The target is a STAS domain-containing protein from Thiohalophilus sp.: MSVSSEQVNHGKECIIRIGDRLVYRLYREFRQAYTDCDPATELITVDLQNTRYIDSSALGMMLLLKKHARDNQRQIRMINVSDTILRAFEIVQLDTQFDISSSTTEKRQHAT

The starting binder is an antibody Fv: VH: EVQLVQSGAEVKKPGASVKVSCKASGYTFTDYIMHWVRQAPGQGLEWMGRINTEDGITNYAQKFQGRVTMTRDTSISTAYMELSRLRSDDTAVYYCARFGLDYWGQGTLVTVSS VL: QSVLTQPPSVSEAPRQRVTISCSGSSSTIGKSAVHWYQQLPGKAPKLLIYYNNNRPAGVSDRFSGSKSGTSASLAISGLQSEDEADYYCAAVDSKSLRYVFGGGTKLTVL

Predicted complex (target, then binder):
Amino acid sequence: MSVSSEQVNHGKECIIRIGDRLVYRLYREFRQAYTDCDPATELITVDLQNTRYIDSSALGMMLLLKKHARDNQRQIRMINVSDTILRAFEIVQLDTQFDISSSTTEKRQHAT
Amino acid sequence: EVQLVQSGAEVKKPGASVKVSCKASGYTFTDYIMHWVRQAPGQGLEWMGRINTEDGITNYAQKFQGRVTMTRDTSISTAYMELSRLRSDDTAVYYCARFGLDYWGQGTLVTVSS
Amino acid sequence: QSVLTQPPSVSEAPRQRVTISCSGSSSTIGKSAVHWYQQLPGKAPKLLIYYNNNRPAGVSDRFSGSKSGTSASLAISGLQSEDEADYYCAAVDSKSLRYVFGGGTKLTVL
């Protein structure tokens, strides 16, 4: 499976794990993953730990997620964004729509 | 450990306003929605609304629309609930509860009496 | 009056089992997970059961939850005097995205 999901954090967070590629072919599977989250879900986390490639459709897919989150009273975060994927996000201009600088794997100065 | 520490009890007259604070610790404050719930003496729980702590966007229960204002200060990890034009039936314990109501503050008693 | 319906009180003898029902609608329990809160006298509510049937850390396995259709149930086995509390079910109304609570059930251990 190239997209999987899991309810965590007392059932109020939906983690969507992207496999090797975030590409147009995954559009329906990705959309289904977040639309199937319980109505009480307040946080959608997109985990890119295993992702090595995105195509230009990734911007559109993430914008649809952003609209869904706004419409359903949810926050979004991305985690484990590698430097390679961060640069790819910049090329497709995802950084104009999301604050992805806080989503990197960069070491934090202080634990919280 | 997640902690939500609320401001102390208040006594108010009808027509006044009250502002209750809720200071969060033990987690990244801006990642999680904050809710407010109240409980009148001897009564059940009543959801008042929520605030998205990252962007400050709020949703209020219809009953409180126009009287309640929820805000936050991300620099001190603190959420606020202000209720205006108080009536005697606003006497209650007011709770903050984070993120799907998983952790609750200790409660703040607000007494409205003439 | 409450959107979710609970009995106002239940009672049972020590060491026995009690269930507390919670009835909702297709837009509440029918589409949204149910959570349960225990409120000891004078205390804040505490999450007891989340997402229908899961226990947070530190909650005894004597507490269990279930959901079927538009109804949910909290079961408490091996009743002890410290279980005397008010119990609330909660869900999100899928149409309004607002939290709704049951009216609460006072448990008495005889």
């Amino acid at each position: 499976m190239s997209v999987s999901s899991e309810q965590v954090n007392h059932g109020k967070e939906c983690i969507i794990r992207i496999g090797d590629r975030l590409v147009y072919r995954l559009y329906r599977e990705f959309r289904q993953a977040y639309t199937d989250c319980d109505p009480a879900t307040e946080l959608i986390t997109v985990d890119l730990q295993n992702t090595r490639y995105i195509d230009s459709s990734a911007l559109g897919m993430m914008l649809l997620l952003k609209k869904h989150a706004r419409d359903n009273q949810r926050q979004i975060r991305m985690i484990n964004v590698s430097d390679t994927i961060l640069r790819a996000f910049e090329i497709v201009q995802l950084d104009t729509q999301f604050d992805i600088s806080s989503s990197t794997t960069e070491k934090r100065q202080h634990a919280t | 450990e997640v902690q939500l520490v609320q401001s102390g009890a208040e006594v108010k007259k009808p027509g006044a306003s009250v502002k209750v604070s809720c200071k969060a610790s033990g987690y990244t404050f801006t990642d999680y929605i904050m809710h407010w719930v109240r409980q009148a003496p001897g009564q059940g729980l009543e959801w008042m609304g929520r605030i998205n702590t990252e962007d400050g966007i709020t949703n209020y229960a219809q009953k409180f629309q126009g009287r309640v204002t929820m805000t936050r200060d991300t620099s001190i990890s603190t959420a606020y609930m202000e209720l205006s034009r108080l009536r005697s039936d606003d006497t209650a314990v007011y709770y903050c509860a984070r993120f799907g109501l998983d952790y609750w503050g200790q409660g703040t008693l607000v007494t409205v009496s003439s | 009056q409450s959107v979710l319906t609970q009995p106002p009180s239940v009672s049972e003898a020590p060491r026995q089992r009690v269930t507390i029902s919670c009835s909702g609608s297709s837009s509440t329990i029918g589409k949204s997970a149910v959570h349960w809160y225990q409120q000891l006298p004078g205390k804040a509510p505490k999450l007891l059961i989340y997402y229908n049937n899961n226990r947070p850390a530190g909650v005894s396995d004597r507490f269990s939850g279930s959901k079927s259709g538009t109804s949910a149930s909290l079961a408490i086995s091996g009743l002890q005097s410290e279980d005397e509390a008010d119990y609330y079910c909660a869900a999100v109304d899928s149409k309004s995205l607002r939290y709704v609570f049951g009216g609460g059930t006072k448990l008495t251990v005889l």

The site spans target loops, strands and the end of a helix. The heavy chain meets target Glu42, Gln73, Gln75 and Arg77, while heavy-chain Phe99 rests across target Asn9, Lys12, Glu13, Glu42 and Leu43. The light chain covers target His10 to Lys12 and Asp38 to Ala40, and also reaches Glu42, Asn72 and Gln73. Numbering runs sequentially along each chain, rather than by an antibody convention. Every structure and binding effect here is computed, not measured. Each variant is made from the running best, initially the starting binder.

The first edit is heavy-chain Ile33Asp, in CDR-H1. The isoleucine lies against target Glu42 and Gln75, with a backbone hydrogen bond to the latter. Put simply, the edit is predicted to make this binder stick far less tightly. No reliable pose emerges, but trading a hydrophobic side chain for a negative charge beside Glu42 probably costs packing and adds repulsion.

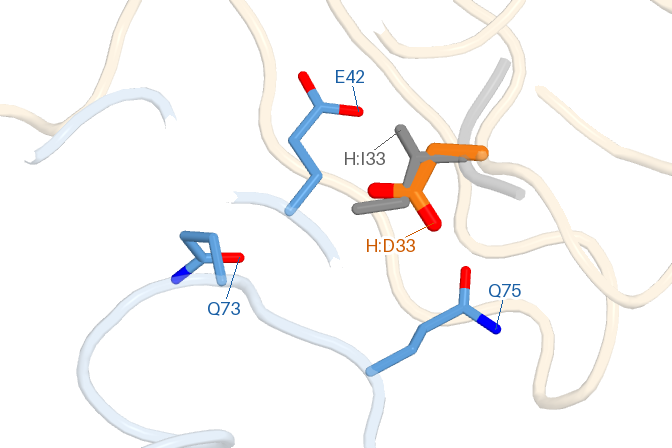
Heavy-chain Ile33Asp beside target Glu42, Gln73 and Gln75, with the old side chain gray, the new one orange and target residues blue. Each close-up shows one of several predicted models, with close polar atoms joined by dashes; the text counts only contacts that most of the models share.

Light-chain Leu97Trp enlarges a CDR-L3 residue that rests on target Asn72 and Gln73. Relative to the running best, predicted binding deteriorates sharply. The new contacts are uncertain; the broad indole ring may not fit where leucine does.

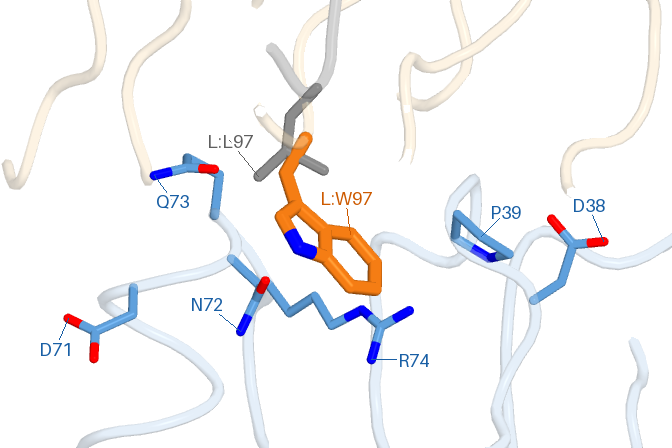
Light-chain Leu97Trp near target Pro39, Asp71, Asn72 and Gln73.

Heavy-chain Arg98Lys + Asp102Arg changes two CDR-H3 residues. Both graze target Asn9, and the aspartate also brushes target His10. Basically, the pair pushes computed binding steeply downward. The complex is too uncertain to read. Reversing a charge could disturb the loop's own shape, though neither edit can be blamed alone.

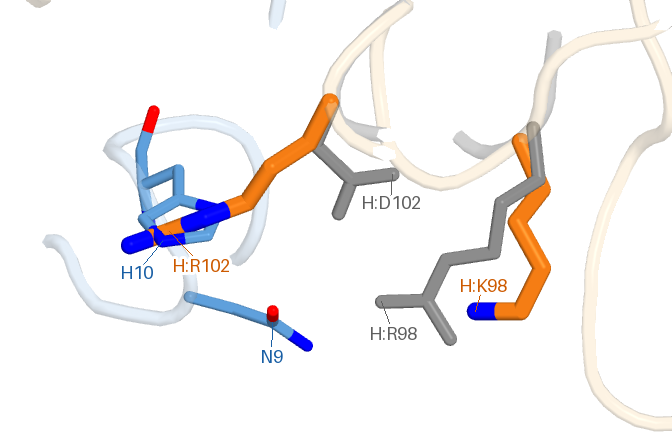
Heavy-chain Arg98Lys + Asp102Arg with target Asn9 and His10.

Heavy-chain Arg50Asn + Asp102Gln shortens the CDR-H2 arginine lying against target Gln73 and neutralizes that same aspartate. All told, this variant is expected to bind much more weakly. It has no dependable pose. Asparagine may fall short of Gln73, or the aspartate may be missed, or both.

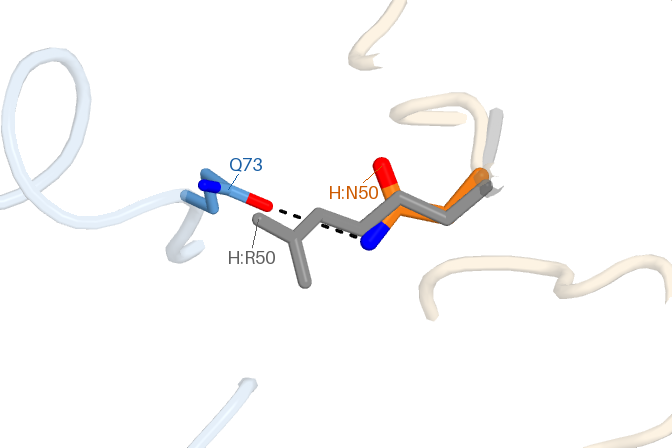
Heavy-chain Arg50Asn with target Gln73.

Light-chain Ser32Asp alters a CDR-L1 serine that sits against target Pro39. Introducing it greatly lowers predicted affinity. The binder cannot be placed with confidence, but repulsion from nearby target Asp38 is a reasonable guess at the cause.

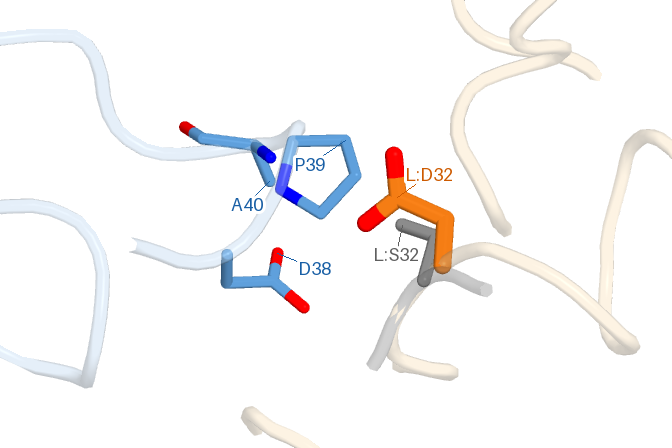
Light-chain Ser32Asp beside target Asp38, Pro39 and Ala40.

Light-chain Ser94Lys changes another serine touching target Pro39, this one in CDR-L3. Put simply, the modelled binder sticks far less tightly. Its contacts are unresolved; a long, charged side chain may be hard to accommodate against the proline ring.

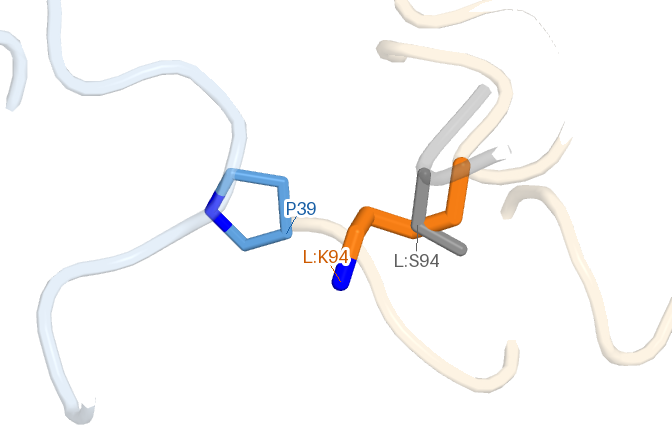
Light-chain Ser94Lys with target Pro39.

Heavy-chain Asp102Thr changes only the aspartate that skims target Asn9 and His10. Against the running best, computed binding deteriorates severely, and no trustworthy pose remains. Such faint contacts do not explain the loss. Since the variants with arginine and glutamine here also fare badly, the aspartate may help support CDR-H3.

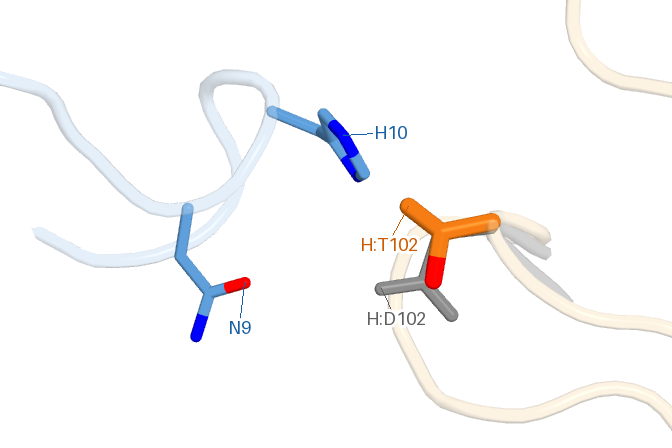
Heavy-chain Asp102Thr near target Asn9 and His10.

Heavy-chain Asn59Tyr + light-chain Leu97Tyr puts aromatic rings at two positions touching target Gln73, one in CDR-H2 and one in CDR-L3. Basically, this pushes predicted binding far downward. With no clear pose, crowding around Gln73 is only an inference, and either ring could be responsible.

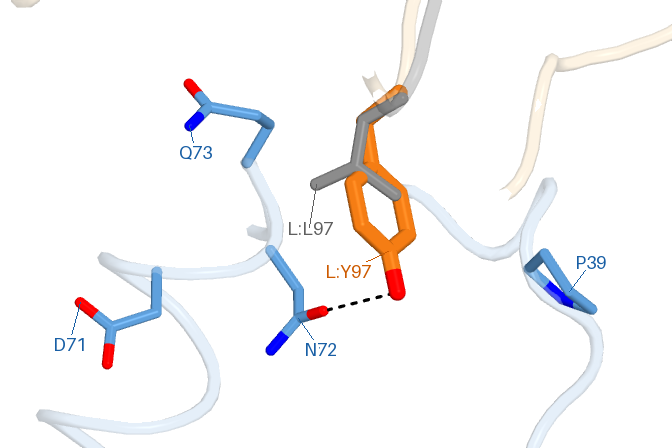
Light-chain Leu97Tyr with target Pro39, Asp71, Asn72 and Gln73.

Light-chain Tyr50Phe + Leu97Phe takes the hydroxyl off a framework tyrosine resting on target His10 and again replaces the leucine beside target Asn72 and Gln73. All told, the variant is predicted to bind far more weakly. Its placement is doubtful and the edits are not separated, but every aromatic tried at light-chain position 97 accompanies a large loss, suggesting limited room.

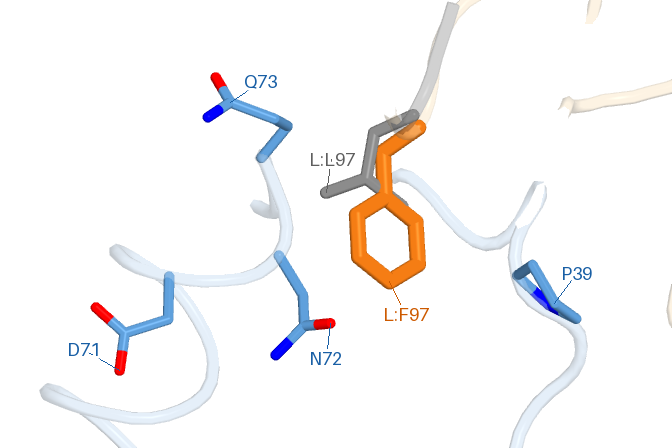
Light-chain Leu97Phe with target Pro39, Asp71, Asn72 and Gln73.

Heavy-chain Glu54Met + light-chain Tyr51Asn replaces a CDR-H2 glutamate that grazes target Gln75 and a CDR-L2 tyrosine lying on target Gly11 and Asp38. Introducing the pair raises predicted affinity, and this becomes the running best. The methionine settles against target Asp99, while the asparagine only brushes target His10, Gly11 and Lys12. Heavy-chain Gly100 loses its backbone hydrogen bond to target Lys12, and heavy-chain Asp31 now sits near the like charge of target Asp99. New packing from methionine or relief from a bulky tyrosine may outweigh those costs; the credit cannot be divided.

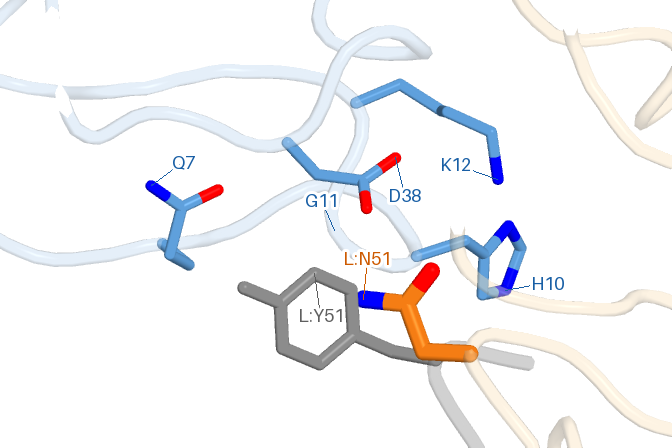
Light-chain Tyr51Asn among target His10, Gly11, Lys12 and Asp38.

On this background, light-chain Tyr50Ser shrinks the framework tyrosine against target His10. Put simply, the binder is expected to stick much less tightly. No convincing pose appears, plausibly because serine cannot supply the broad ring surface that the histidine rests on.

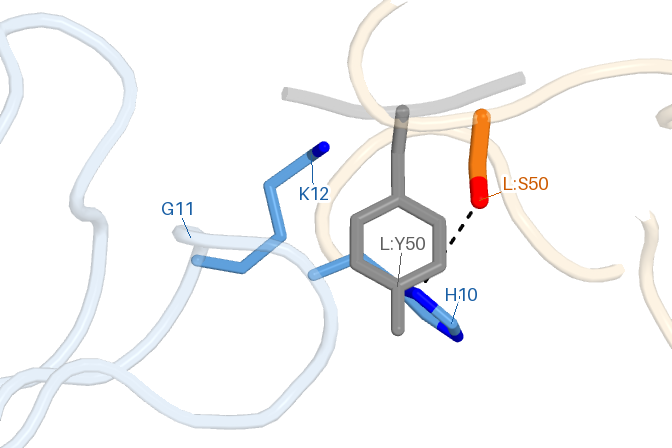
Light-chain Tyr50Ser near target His10, Gly11 and Lys12.

Light-chain Val92Leu lengthens a CDR-L3 side chain nestled against target Pro39 and Ala40. Relative to the running best, modelled binding deteriorates. Leucine only skims those residues, and light-chain Ala33 loses its backbone hydrogen bond to target Asp38, although heavy-chain Asp31 is no longer close to target Asp99. Valine's compact shape seems to seat this target loop better.

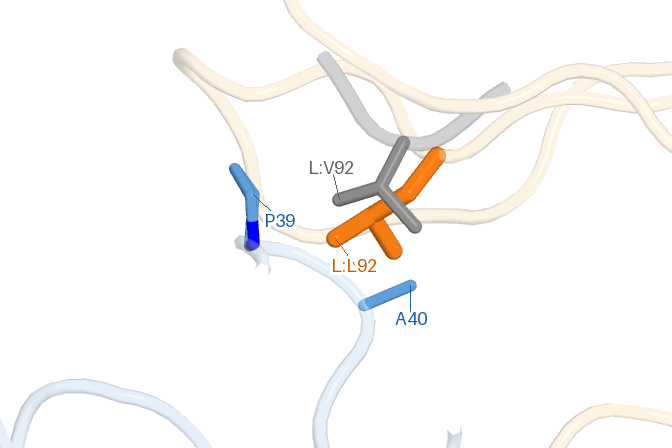
Light-chain Val92Leu with target Pro39 and Ala40.

Heavy-chain Thr53Asn + light-chain Ser32Met changes a CDR-H2 threonine with a backbone hydrogen bond to target Gln75, and the serine that now lightly touches target Asp38 and Pro39. Basically, the pair drives computed binding sharply downward. The new contacts cannot be trusted. Either edit could be at fault, though the earlier aspartate result also suggests that light-chain position 32 prefers something small.

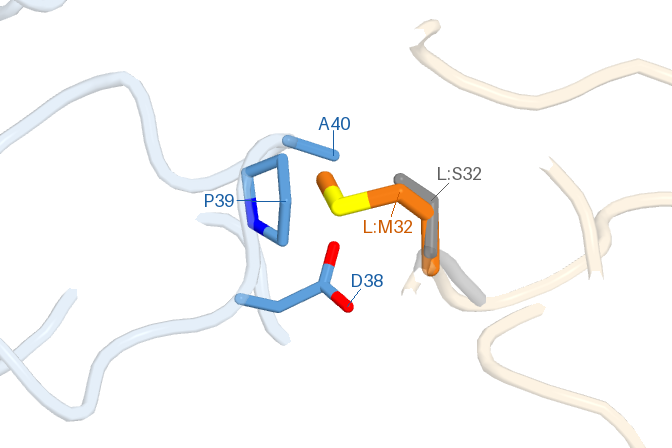
Light-chain Ser32Met beside target Asp38, Pro39 and Ala40.

Heavy-chain Asp31Gly removes a CDR-H1 side chain. The aspartate lies against target Arg77 in a salt bridge, has a backbone hydrogen bond to target Gln75, and sits near target Asp99. All told, the variant is predicted to bind more strongly, and it becomes the running best. Glycine makes a backbone hydrogen bond to Arg77. Target Gln75 gains a backbone hydrogen bond with heavy-chain Tyr32 and a hydrogen bond with heavy-chain Asn52, while losing the one with heavy-chain Thr53. Less repulsion and a more adaptable backbone probably repay the lost salt bridge.

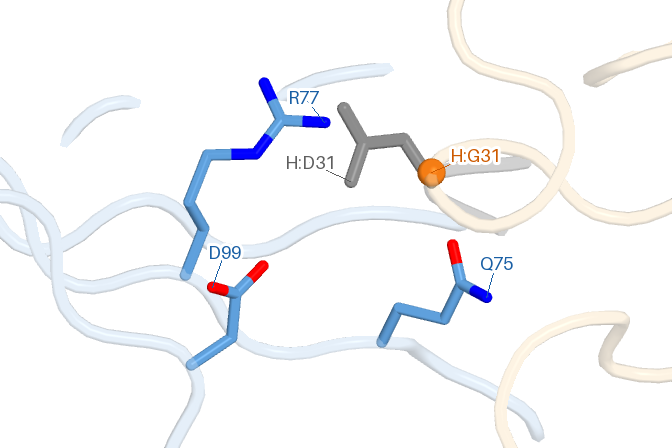
Heavy-chain Asp31Gly with target Gln75, Arg77 and Asp99.

Heavy-chain Met54Glu + light-chain Tyr99Trp restores glutamate where methionine now leans on target His110, and enlarges a CDR-L3 tyrosine that now only grazes target Lys12, Ala40 and Glu42. Introducing both raises computed affinity, giving a new running best. Tryptophan presses against Lys12 and Ala40, while the glutamate sits near the like charge of target Asp99. Heavy-chain Tyr103 gains contact with target His10 and light-chain Tyr50 with target Gly11, but light-chain Ser94 no longer rests on target Pro39. The larger ring is a plausible source of the gain, though it is not tested alone.

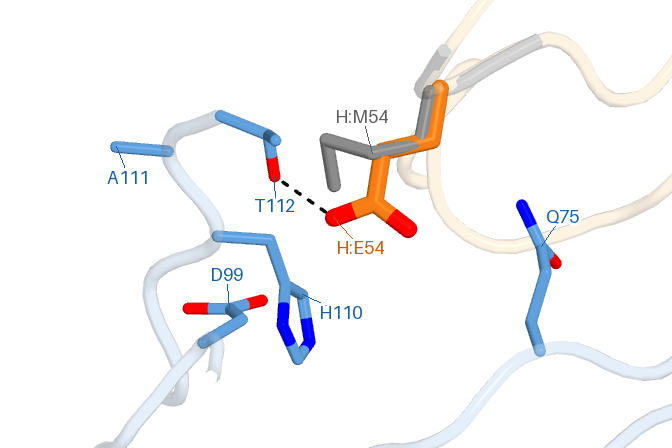
Heavy-chain Met54Glu near target Gln75, Asp99 and His110.

Heavy-chain Asn52Asp changes a CDR-H2 residue that lies against target Gln75 and hydrogen-bonds to it. Put simply, the modelled binder sticks far less tightly. No reliable pose is found. Aspartate has nearly the same shape, so the likely trouble is its charge or the loss of the amide's hydrogen-bond donor.

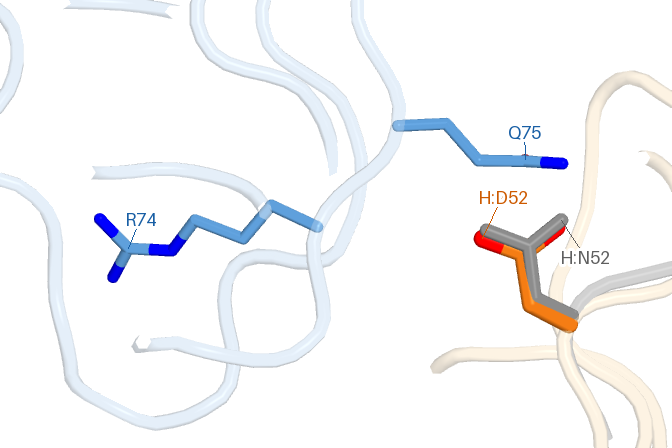
Heavy-chain Asn52Asp with target Arg74 and Gln75.

Heavy-chain Ile33Lys + light-chain His35Trp replaces the isoleucine on target Glu42 and Gln75 and a CDR-L1 histidine that brushes target Lys12 and Ala40. Compared with the running best, predicted binding deteriorates greatly, leaving the pose uncertain. Variants with either charge at heavy-chain position 33 fare badly, suggesting a need for hydrophobic packing, although tryptophan's bulk could also explain this loss.

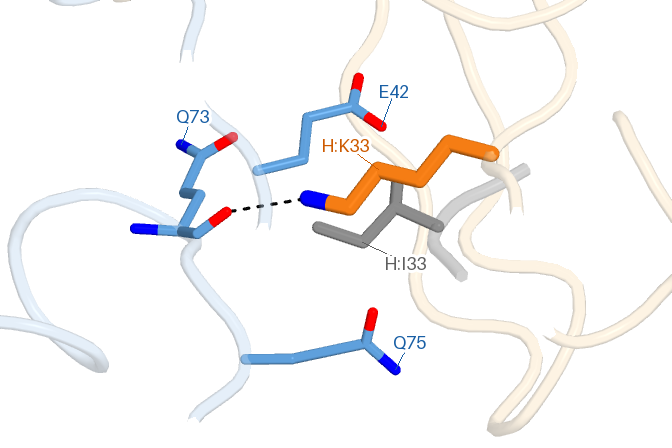
Heavy-chain Ile33Lys beside target Glu42, Gln73 and Gln75.

Light-chain Thr28Asn alters a CDR-L1 residue with no lasting target contact. Basically, it leaves predicted binding about where it is, and the edit is not kept. Asparagine makes no consistent contact either, which probably explains the indifference.

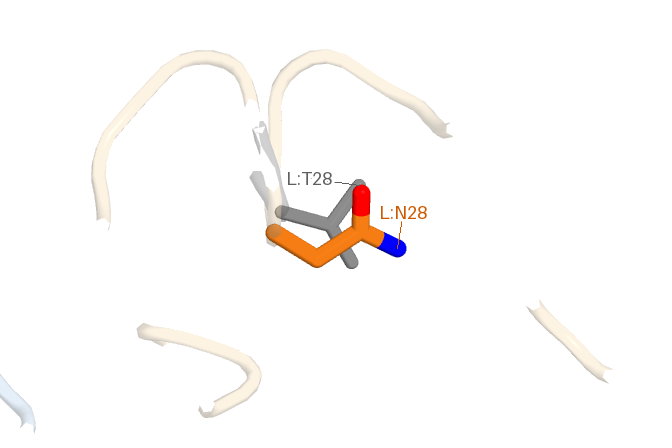
Light-chain Thr28Asn, with no target residue close enough to draw.

The overall best carries heavy-chain Asp31Gly + light-chain Tyr51Asn + light-chain Tyr99Trp, with heavy-chain position 54 back at glutamate. It is predicted to bind far better than the start, through a confidently modelled interface.

Its sequence is: VH: EVQLVQSGAEVKKPGASVKVSCKASGYTFTGYIMHWVRQAPGQGLEWMGRINTEDGITNYAQKFQGRVTMTRDTSISTAYMELSRLRSDDTAVYYCARFGLDYWGQGTLVTVSS VL: QSVLTQPPSVSEAPRQRVTISCSGSSSTIGKSAVHWYQQLPGKAPKLLIYNNNNRPAGVSDRFSGSKSGTSASLAISGLQSEDEADYYCAAVDSKSLRWVFGGGTKLTVL

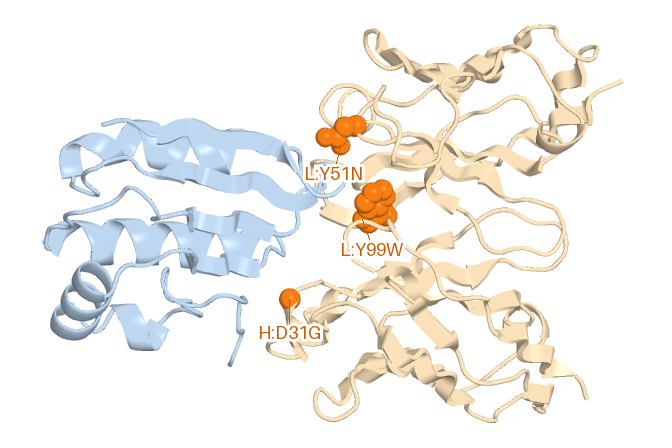
The whole final complex, with the target pale blue, the binder pale orange and side chains that differ from the start as orange spheres.

The predictions favor a binder that surrounds target Gln75 with hydrophobic packing from heavy-chain Ile33, a neutral amide at heavy-chain Asn52, and backbone hydrogen bonds from heavy-chain Thr30 and Tyr32, with glycine between them. Heavy-chain His35 and Gly100 hydrogen-bond to target Glu42 beside the broad contact of heavy-chain Phe99, though these positions go untested. Heavy-chain Arg50 and Asn59 join light-chain Leu97 around target Gln73, while target His10 appears to want the ring of light-chain Tyr50, with aspartate kept at heavy-chain position 102.

Around target Pro39 and Ala40, the predictions favor small residues: light-chain Ser32, Val92 and Ser94. Light-chain Trp99 and Asn51 belong to the favored combination, although each arrives with a partner edit. They argue against charge at heavy-chain positions 33 and 52, acid at light-chain position 32, longer side chains against target Pro39, and aromatic rings at light-chain position 97.